Q: The target is a cytoplasmic chaperone of the TorD family, from Desulfovibrionaceae: MTDKNTNTPTSEEENLDQVCLLNCIELCAIIFRGINPEECAALLDEGLPELATLSTESLQSLSGPLKDLQTSYPDVTDTFCAELESEYVRLFINSRDGIVAPLYESCYEPGSGRVMGESHVTMSKLLEEAGLAPTGEQASEPMDHLCIELEYLYVLLANGWGGNDEDSLKQARAFAAQKMVWVRKFNEKLADSDAIKFYIAASELLIAMLEEVTSS

The starting nanobody, numbered sequentially along its chain, is: QVQLVESGGGMVQPGGSLRLSCAASGFFFNFKDMHWVRRAPGKGPEWVSTIDSSGSTTYYADSVKGRFTISRDNAKNTLYLQMNSLKPEDTALYYCAKNGPVFRPLDGGFTYWGQGTQVTVSS

Structure prediction before any mutation:
């Protein structure tokens, strides 16, 4: 039975594709926020395999990247989850020779070199206009952090599809295609590094899902 | 799409009990802190209770502490609210809710909500 209180004519026909894409965005946001050790097993032994299975039936453009991510890691143990955390810090937070692949858009701006640059200001305005603020550890991050941009994209898509809001969907496509173009440089830095397969595969999934949003 | 479907509401006498359920789909339920929120007639949303992703840590609004118990079954992707010693002021539309991993709305609400289930406590 259709919900008479909504103007969402495509919600049920595209529901599985939309669910798959939203879950991929959330997965990438969790990975690049840093996987909480307490959540690691649930994510890698349950969540990711379920999403990979879903993608073979609903949004096949992401099934390859999800499978690559799923096969990038061994049996999930406390030791492996600790290794993921160590690698996250080494690649994105702190390295003796500088950060391998910075997680902030402003670090990829030509001629900037400054943290809190134009990208941070733009994101701060977008979040304020949307009535959103980061919580927890992300509350102290620059607003152009990858996981912050990913969840903003998630909100635009979820509001657009859930509320039949074409303006939100148009903004989502522009955000992915134009504002998040720096992610390709991020992916290149990881691919050219000694990053473990997991983070390289996660960045490939990130590229694939941004392309899916752009073409939607 | 993210779906949160509440059930278990109904009409009950003061002092009675109800158990609400929230069936979740379309997201990684096992990772998410989950919340119950209620909206009484003529009022804005009021946070009721929160449970962390593992189910080990729970929080309650002062108005319900000792009477309500939040729980979850991660194998079934289901959130519960056991409501005991119900009072007329507990009458409200009850929603389960979540935020994403990073954001919360500045107005103090939640980013994603169900349709709600009505609880009416009257003599």
């Amino acid at each position: 039975m259709t919900d008479k209180n909504t103007n969402t004519p495509t919600s049920e026909e595209e529901n599985l594709d939309q669910v798959c894409l939203l879950n991929c965005i959330e997965l990438c946001a969790i990975i690049f926020r840093g996987i909480n050790p307490e959540e690691c097993a649930a994510l890698l032994d349950e969540g990711l395999p379920e999403l990979a299975t879903l993608s073979t039936e609903s949004l096949q453009s992401l099934s390859g990247p999800l499978k690559d991510l799923q096969t990038s890691y061994p049996d999930v143990t406390d030791t492996f989850c600790a290794e993921l955390e160590s690698e996250y810090v080494r690649l994105f937070i702190n390295s003796r020779d500088g950060i391998v692949a910075p997680l902030y858009e402003s670090c990829y701006e030509p001629g900037s070199g400054r943290v809190m640059g134009e990208s941070h200001v733009t994101m701060s305005k977008l979040l304020e206009e949307a009535g959103l603020a980061p919580t927890g550890e992300q509350a102290s991050e620059p607003m152009d952090h990858l996981c912050i941009e990913l969840e903003y994209l998630y909100v635009l898509l979820a509001n657009g599809w859930g509320g039949n809001d074409e303006d939100s969907l148009k903004q989502a496509r522009a955000f992915a295609a134009q504002k998040m173009v720096w992610v390709r440089k991020f992916n290149e830095k990881l691919a050219d590094s000694d990053a473990i397969k997991f983070y390289i595969a996660a960045s490939e999934l990130l590229i694939a899902m941004l392309e899916e949003v752009t073409s939607s | 799409q993210v779906q949160l479907v509440e059930s278990g509401g109904g009409m009950v006498q003061p002092g009675g009990s109800l158990r609400l359920s929230c069936a979740a789909s379309g997201f990684f339920f096992n990772f998410k802190d989950m919340h119950w929120v209620r909206r009484a007639p003529g009022k804005g949303p009021e946070w009721v209770s929160t449970i962390d992703s593992s189910g080990s840590t729970t929080y309650y609004a002062d108005s319900v502490k000792g009477r309500f118990t939040i729980s979850r079954d991660n194998a079934k992707n289901t959130l519960y609210l056991q409501m005991n010693s119900l009072k007329p002021e507990d009458t409200a539309l009850y929603y389960c809710a979540k935020n994403g991993p990073v954001f919360r709305p500045l107005d103090g609400g939640f980013t994603y909500w169900g349709q709600g289930t009505q609880v009416t406590v009257s003599s």

A: Every structure here, and every verdict on whether binding strengthens, weakens or holds, is computed rather than measured.

Q: What does F31K, in the nanobody's CDR1, do?

A: The starting design has no reliable pose, so Phe31's contacts are unknown. The variant is predicted to bind more weakly. It cannot be placed either, which leaves the loss unexplained.

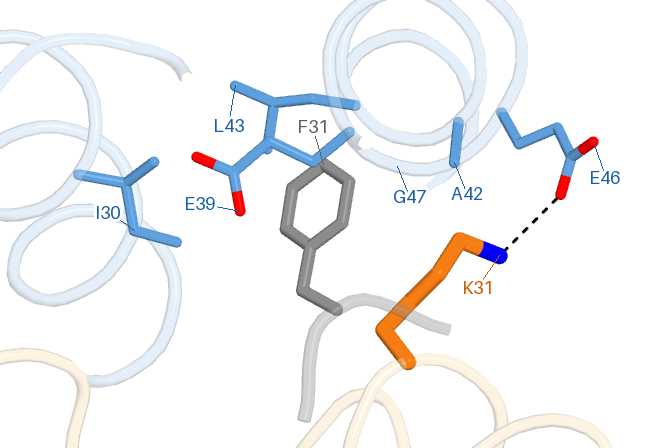
F31K near target Ile30, Glu39, Ala42 and Leu43, with the old side chain gray, the new one orange and target residues blue. These views use one predicted model apiece and draw its polar contacts as dashes; the text goes by what most predictions agree on, which may be fewer bonds.

Q: What about S53Y, in CDR2?

A: Ser53's partners are also unknown. Predicted binding is about the same, and the pose stays uncertain. The start remains the template, the best design so far, on which each new design is built.

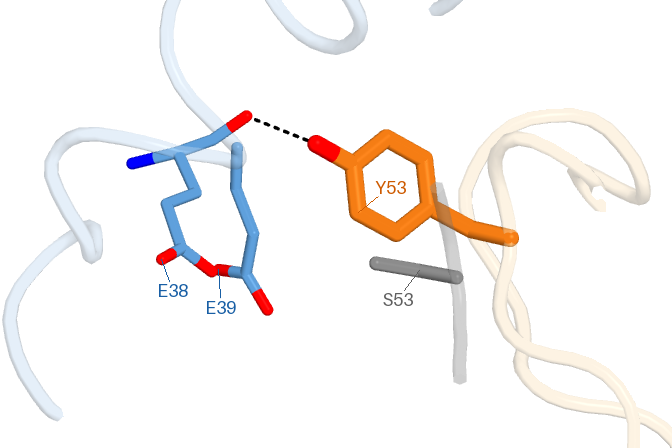
S53Y with target Glu38 and Glu39.

Q: And G26F and F28P in CDR1, with Y112N in CDR3?

A: None of the old residues has dependable contacts. This design is predicted to bind more weakly. With no settled pose and three substitutions at once, none can be singled out.

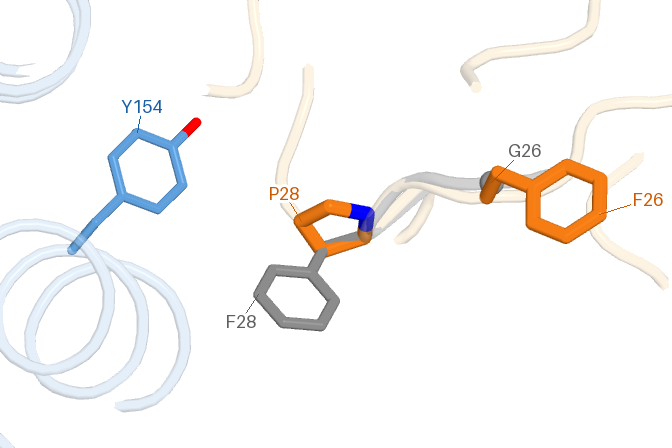
G26F and F28P near target Tyr154, with the old binder overlaid on the new pose.

Q: How does P101L, in CDR3, fare?

A: Pro101 cannot be placed on the target. With leucine, the nanobody is predicted to bind more tightly and becomes the template. A clear pose appears: Leu101 rests against target Ala29, Ile30 and Arg33, and its backbone hydrogen-bonds to target Glu151. Leucine probably helps by covering this helical surface and supplying the backbone NH that proline lacks.

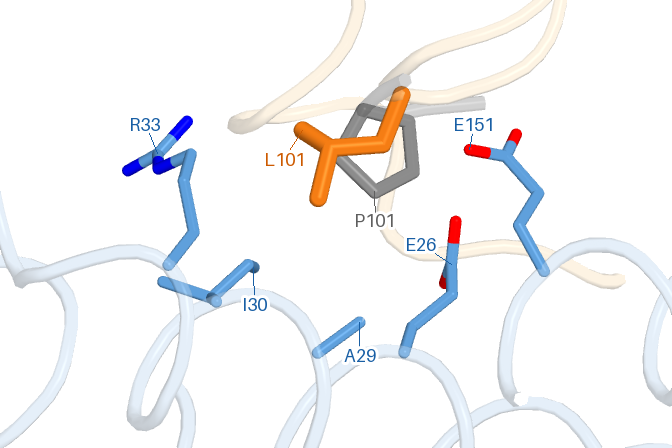
P101L with target Ala29, Ile30, Arg33 and Glu151.

Q: What happens with F28K?

A: Phe28 lies against target Asn23, Glu26 and Leu27, with a backbone hydrogen bond to Glu26. The lysine design is predicted to bind far more weakly. It has no dependable pose, perhaps because a charge suits this partly hydrophobic patch poorly.

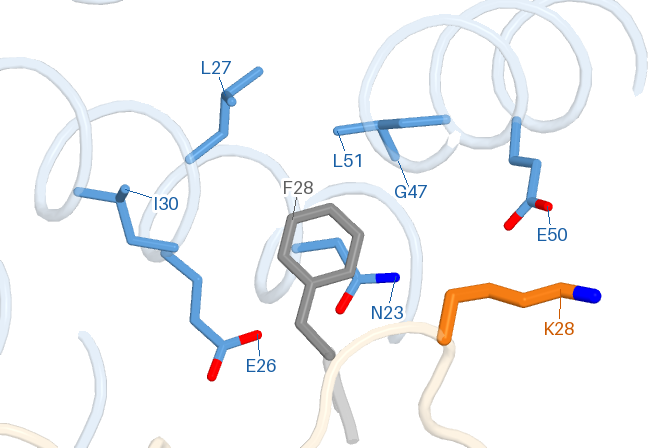
F28K overlaid on the earlier pose, near target Asn23, Glu26, Leu27 and Ile30.

Q: And L106P, in CDR3?

A: Leu106 touches target Gly131, Leu132 and Ala133, pairing backbone to backbone with Gly131. Weaker binding is predicted, and the pose becomes uncertain. Proline may disrupt that pairing, since it constrains the backbone and cannot donate a hydrogen bond.

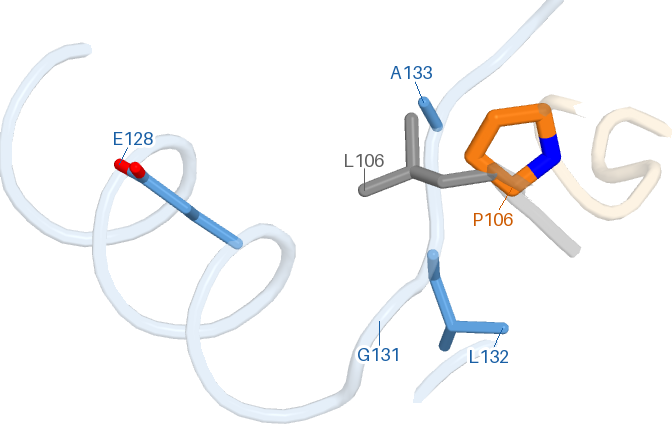
L106P beside target Gly131, Leu132 and Ala133.

Q: What if F28Y and L101G are combined?

A: Phe28 and Leu101 both lean on the target helix spanning Asn23 to Arg33. This design is predicted to bind much more weakly, with no clear pose. Glycine removes a hydrophobic side chain and tyrosine adds a hydroxyl that may be awkward to bury; either could be responsible.

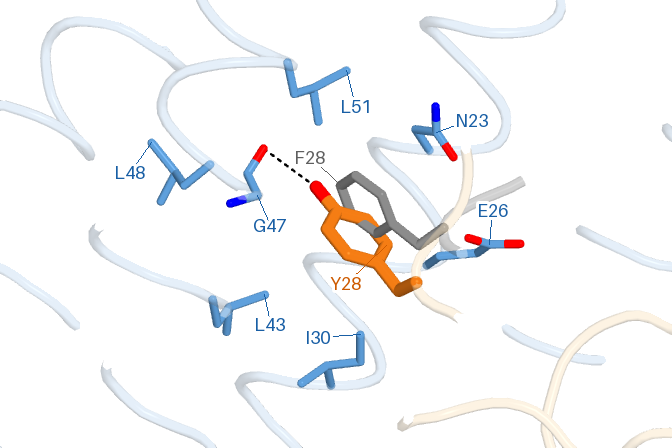
F28Y among target Asn23, Glu26, Ile30 and Gly47.

Q: What does R104F do?

A: Arg104, in CDR3, pairs its backbone with that of target Ala133 and touches target Thr135. The variant is expected to bind more weakly and cannot be placed reliably. The old contacts do not explain why the side chain matters.

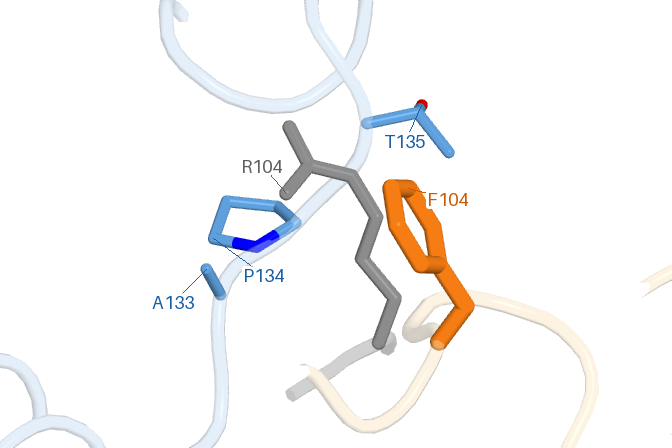
R104F beside target Ala133, Pro134 and Thr135.

Q: How about F27W, in CDR1?

A: Phe27 only grazes target Asn23, Glu26 and Tyr154. Tighter binding is predicted, so the template takes Trp27. The larger ring reaches target Leu43 and Gly47, while binder Val2 and Gln3 gain contact with target Leu22. These gains may outweigh the loss of binder Phe28's hydrogen bond and binder Phe31's contact with target Ile30.

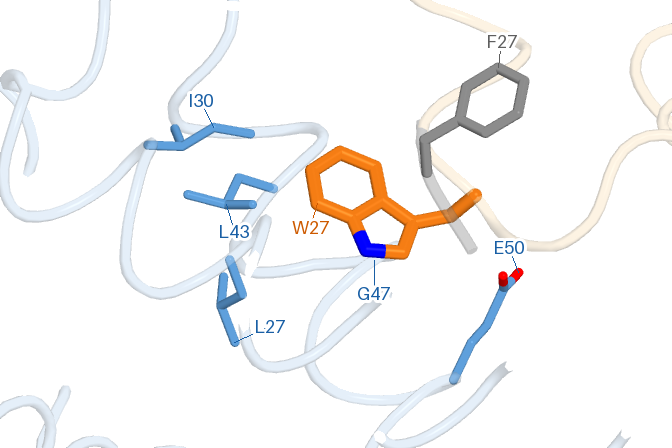
F27W near target Leu43 and Gly47, with the old binder overlaid on the new pose.

Q: And F103L, in CDR3?

A: Phe103 sits among target Leu127, Leu132, Pro134, Ile148, Glu151 and Tyr152, its backbone bonded to Glu151. The leucine design is predicted to bind more tightly and is carried forward. Leu103 keeps that bond but no longer reaches Leu132 or Ile148. A smaller side chain may fit more easily, though the contacts alone do not explain the gain.

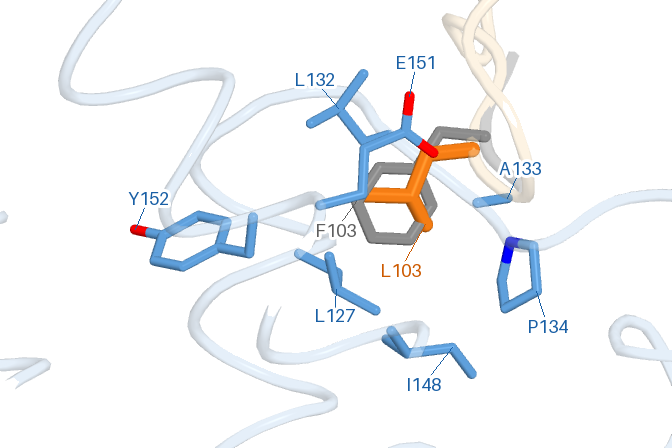
F103L among target Leu127, Pro134, Glu151 and Tyr152.

Q: What comes of K32R?

A: Lys32, in CDR1, forms a salt bridge with target Glu26. Predicted binding is essentially unchanged, so the template keeps lysine. Arginine makes the same bridge, which likely accounts for the tie.

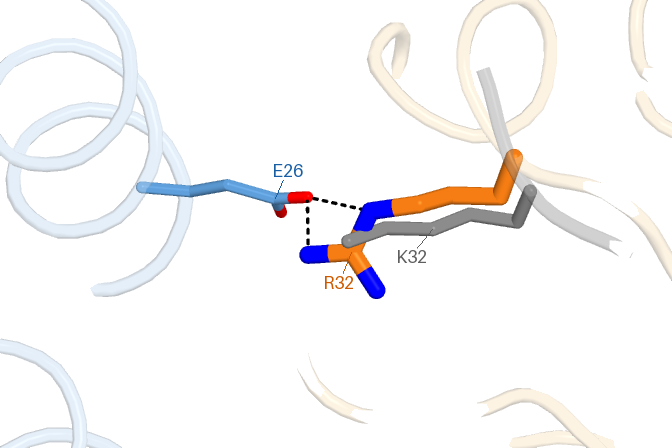
K32R with target Glu26.

Q: And L101K together with R104L?

A: Leu101 covers target Ala29, Ile30 and Arg33, while Arg104 meets target Ala133 and Thr135. This design is predicted to bind more weakly. Leu104 preserves arginine's contacts, but Lys101 loses Ala29 and Ile30, and binder Tyr112 loses a hydrogen bond to target Glu151. Reduced hydrophobic contact is a plausible cause, although neither substitution is isolated.

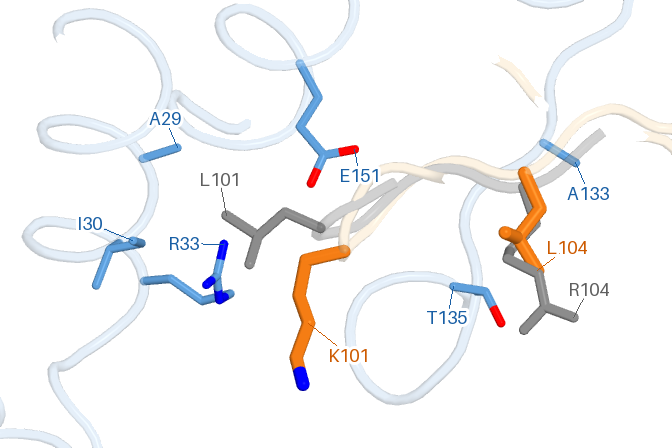
L101K and R104L with target Ala29, Ile30, Arg33, Ala133 and Thr135.

Q: What does L106S do?

A: Leu106 lies along target Gly131 to Ala133. The serine design is predicted to bind about as tightly, and the template stands. Ser106 keeps the backbone pairing and hydrogen-bonds to the backbones of target Gly131 and Leu132, suggesting that hydrophobic bulk is dispensable here.

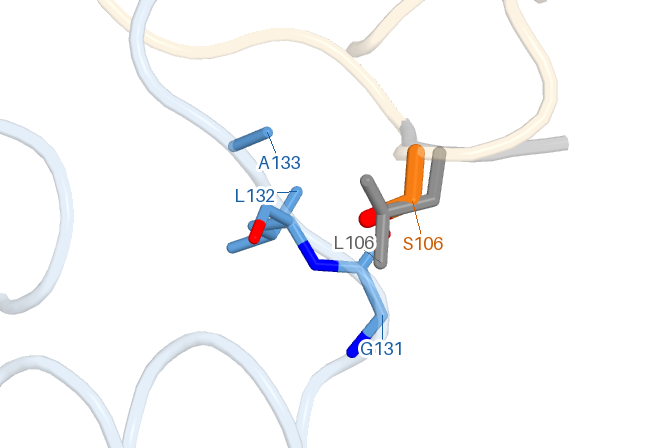
L106S beside target Gly131, Leu132 and Ala133.

Q: And F28M?

A: Phe28 now contacts target Asn23, Glu26, Leu27 and Ile30. Computed binding holds roughly level, so phenylalanine stays. Met28 touches only Glu26 and Ile30, but its hydrophobic chain apparently suffices.

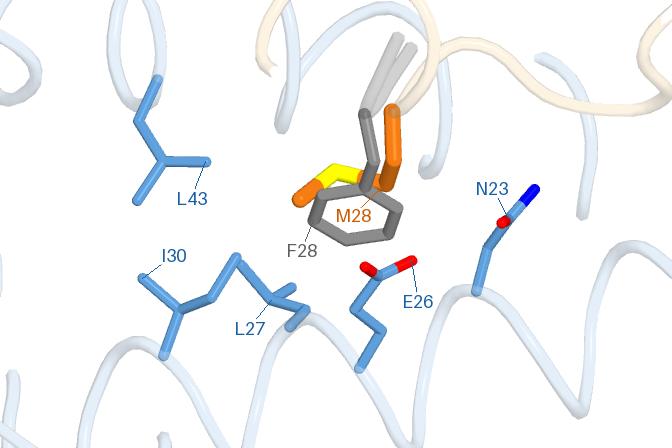
F28M with target Asn23, Glu26, Leu27 and Ile30.

Q: How does K32H fare with T111L?

A: Lys32 has its salt bridge to target Glu26, and Thr111, in CDR3, just brushes target Val155. The combination is predicted to bind more tightly and becomes the template. His32 hydrogen-bonds to Glu26, and Leu111 meets target Leu132. Other contacts shift, with binder Trp27 reaching target Leu54 and binder Phe28 reaching target Gly47. The added hydrophobic contact may help, but the credit cannot be divided.

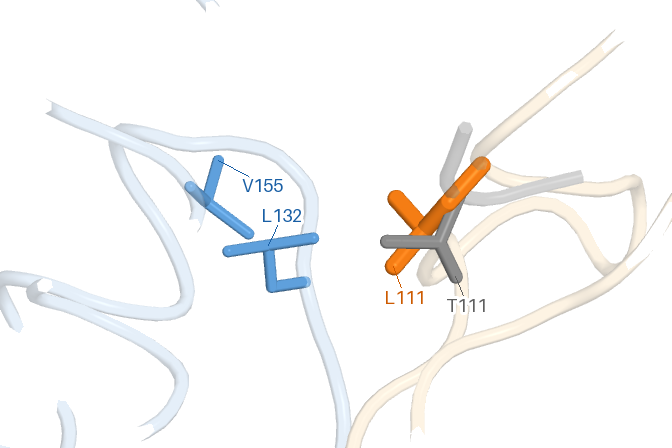
T111L with target Leu132 and Val155.

Q: What about L101E, P105G and L106Y?

A: Leu101 rests on target Ala29, Ile30 and Arg33, Pro105 skims target Gly131 to Ala133, and Leu106 touches Gly131 and Leu132. The prediction is weaker binding. Glu101 gains a salt bridge to Arg33 but sits near the like charge of target Glu26. Gly105 hardly touches the target, and Tyr106 extends to target Glu128. Charge repulsion or a floppier loop could outweigh the new contacts.

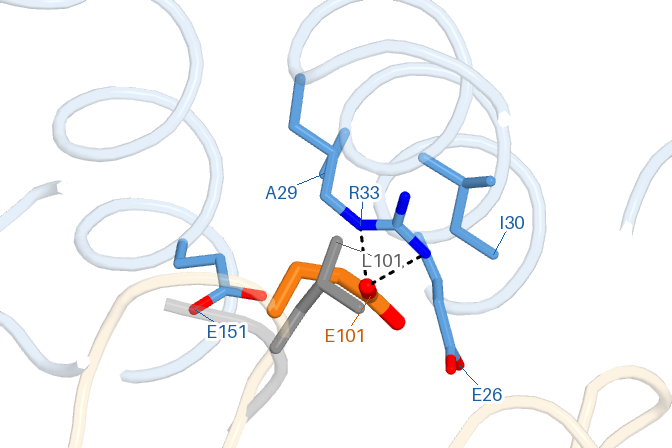
L101E with target Glu26, Ala29, Ile30 and Arg33.

Q: And W27F, N30G and L106A?

A: Trp27 contacts target Asn23, Glu50 and Leu54, Asn30 grazes target Ala42, and Leu106 meets target Gly131 and Leu132. This design is predicted to bind more tightly, and all three substitutions enter the template. Phe27 makes only glancing contact, Gly30 has no steady partner, and Ala106 keeps leucine's contacts. Binder Phe28 regains its backbone bond to target Glu26 while losing target Leu43 and Leu51. CDR1 may settle more favorably, but no single substitution can be credited.

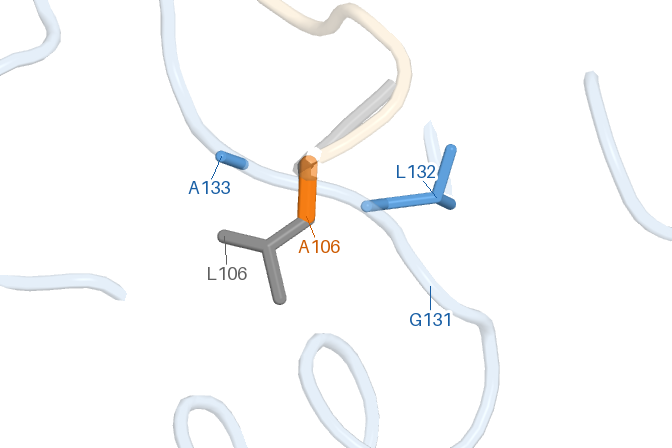
L106A beside target Gly131, Leu132 and Ala133.

Q: What does F28K do on this template?

A: Phe28 nestles against target Asn23, Glu26, Leu27, Ile30 and Gly47. Once again, the lysine design is predicted to bind more weakly. Lys28 keeps the backbone bond to Glu26 but loses Asn23, Leu27 and Ile30, which suggests that the site prefers a hydrophobic side chain.

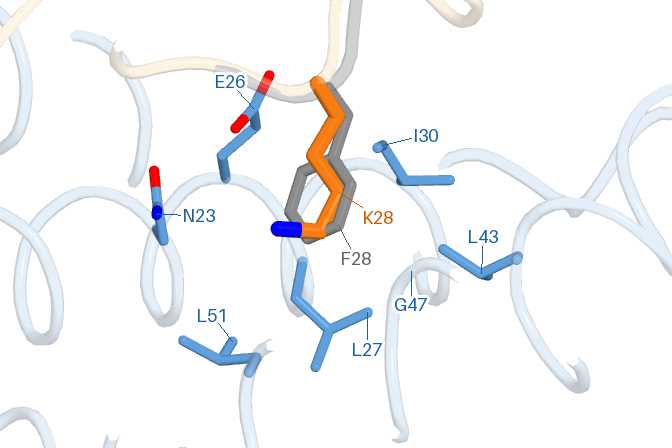
F28K among target Asn23, Glu26, Leu27, Ile30 and Gly47.

Q: Which design ranks highest overall?

A: The one carrying N30G, K32H, P101L, F103L, L106A and T111L, which is predicted to bind far more tightly than the start: QVQLVESGGGMVQPGGSLRLSCAASGFFFGFHDMHWVRRAPGKGPEWVSTIDSSGSTTYYADSVKGRFTISRDNAKNTLYLQMNSLKPEDTALYYCAKNGLVLRPADGGFLYWGQGTQVTVSS

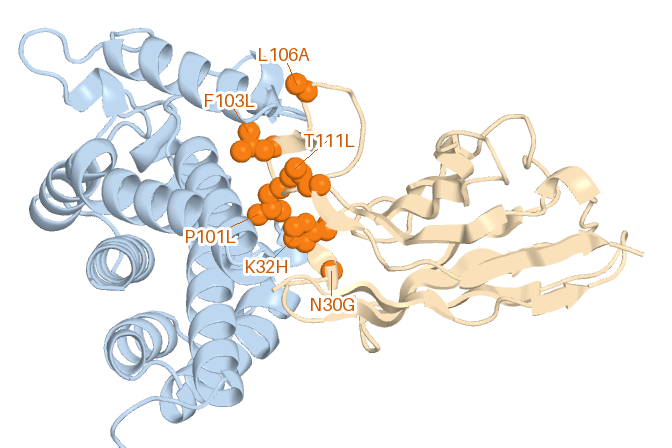
The final complex, with the target pale blue, the binder pale orange and side chains that differ from the start as orange spheres.

Q: What does this target want from a binder?

A: The predictions favor hydrophobic side chains against the target helix around Ile30: phenylalanine or methionine at binder position 28, phenylalanine at 31 and leucine at 101. Position 32 suits a polar partner for target Glu26, such as histidine, lysine or arginine.

They also favor a CDR3 held by its backbone. Binder residues 101 to 103 hydrogen-bond to target Glu151, while Val102, Arg104 and Ala106 pair with the backbones of target Thr135, Ala133 and Gly131. Val102 and Leu103 add hydrophobic contact, with leucine preferred over phenylalanine at 103, and position 106 can be small.

The predictions argue against lysine at 28 or 31, proline at 101 or 106, and phenylalanine at 104. Glycine or a charge at 101 also looks unfavorable, though that evidence comes only from combined substitutions.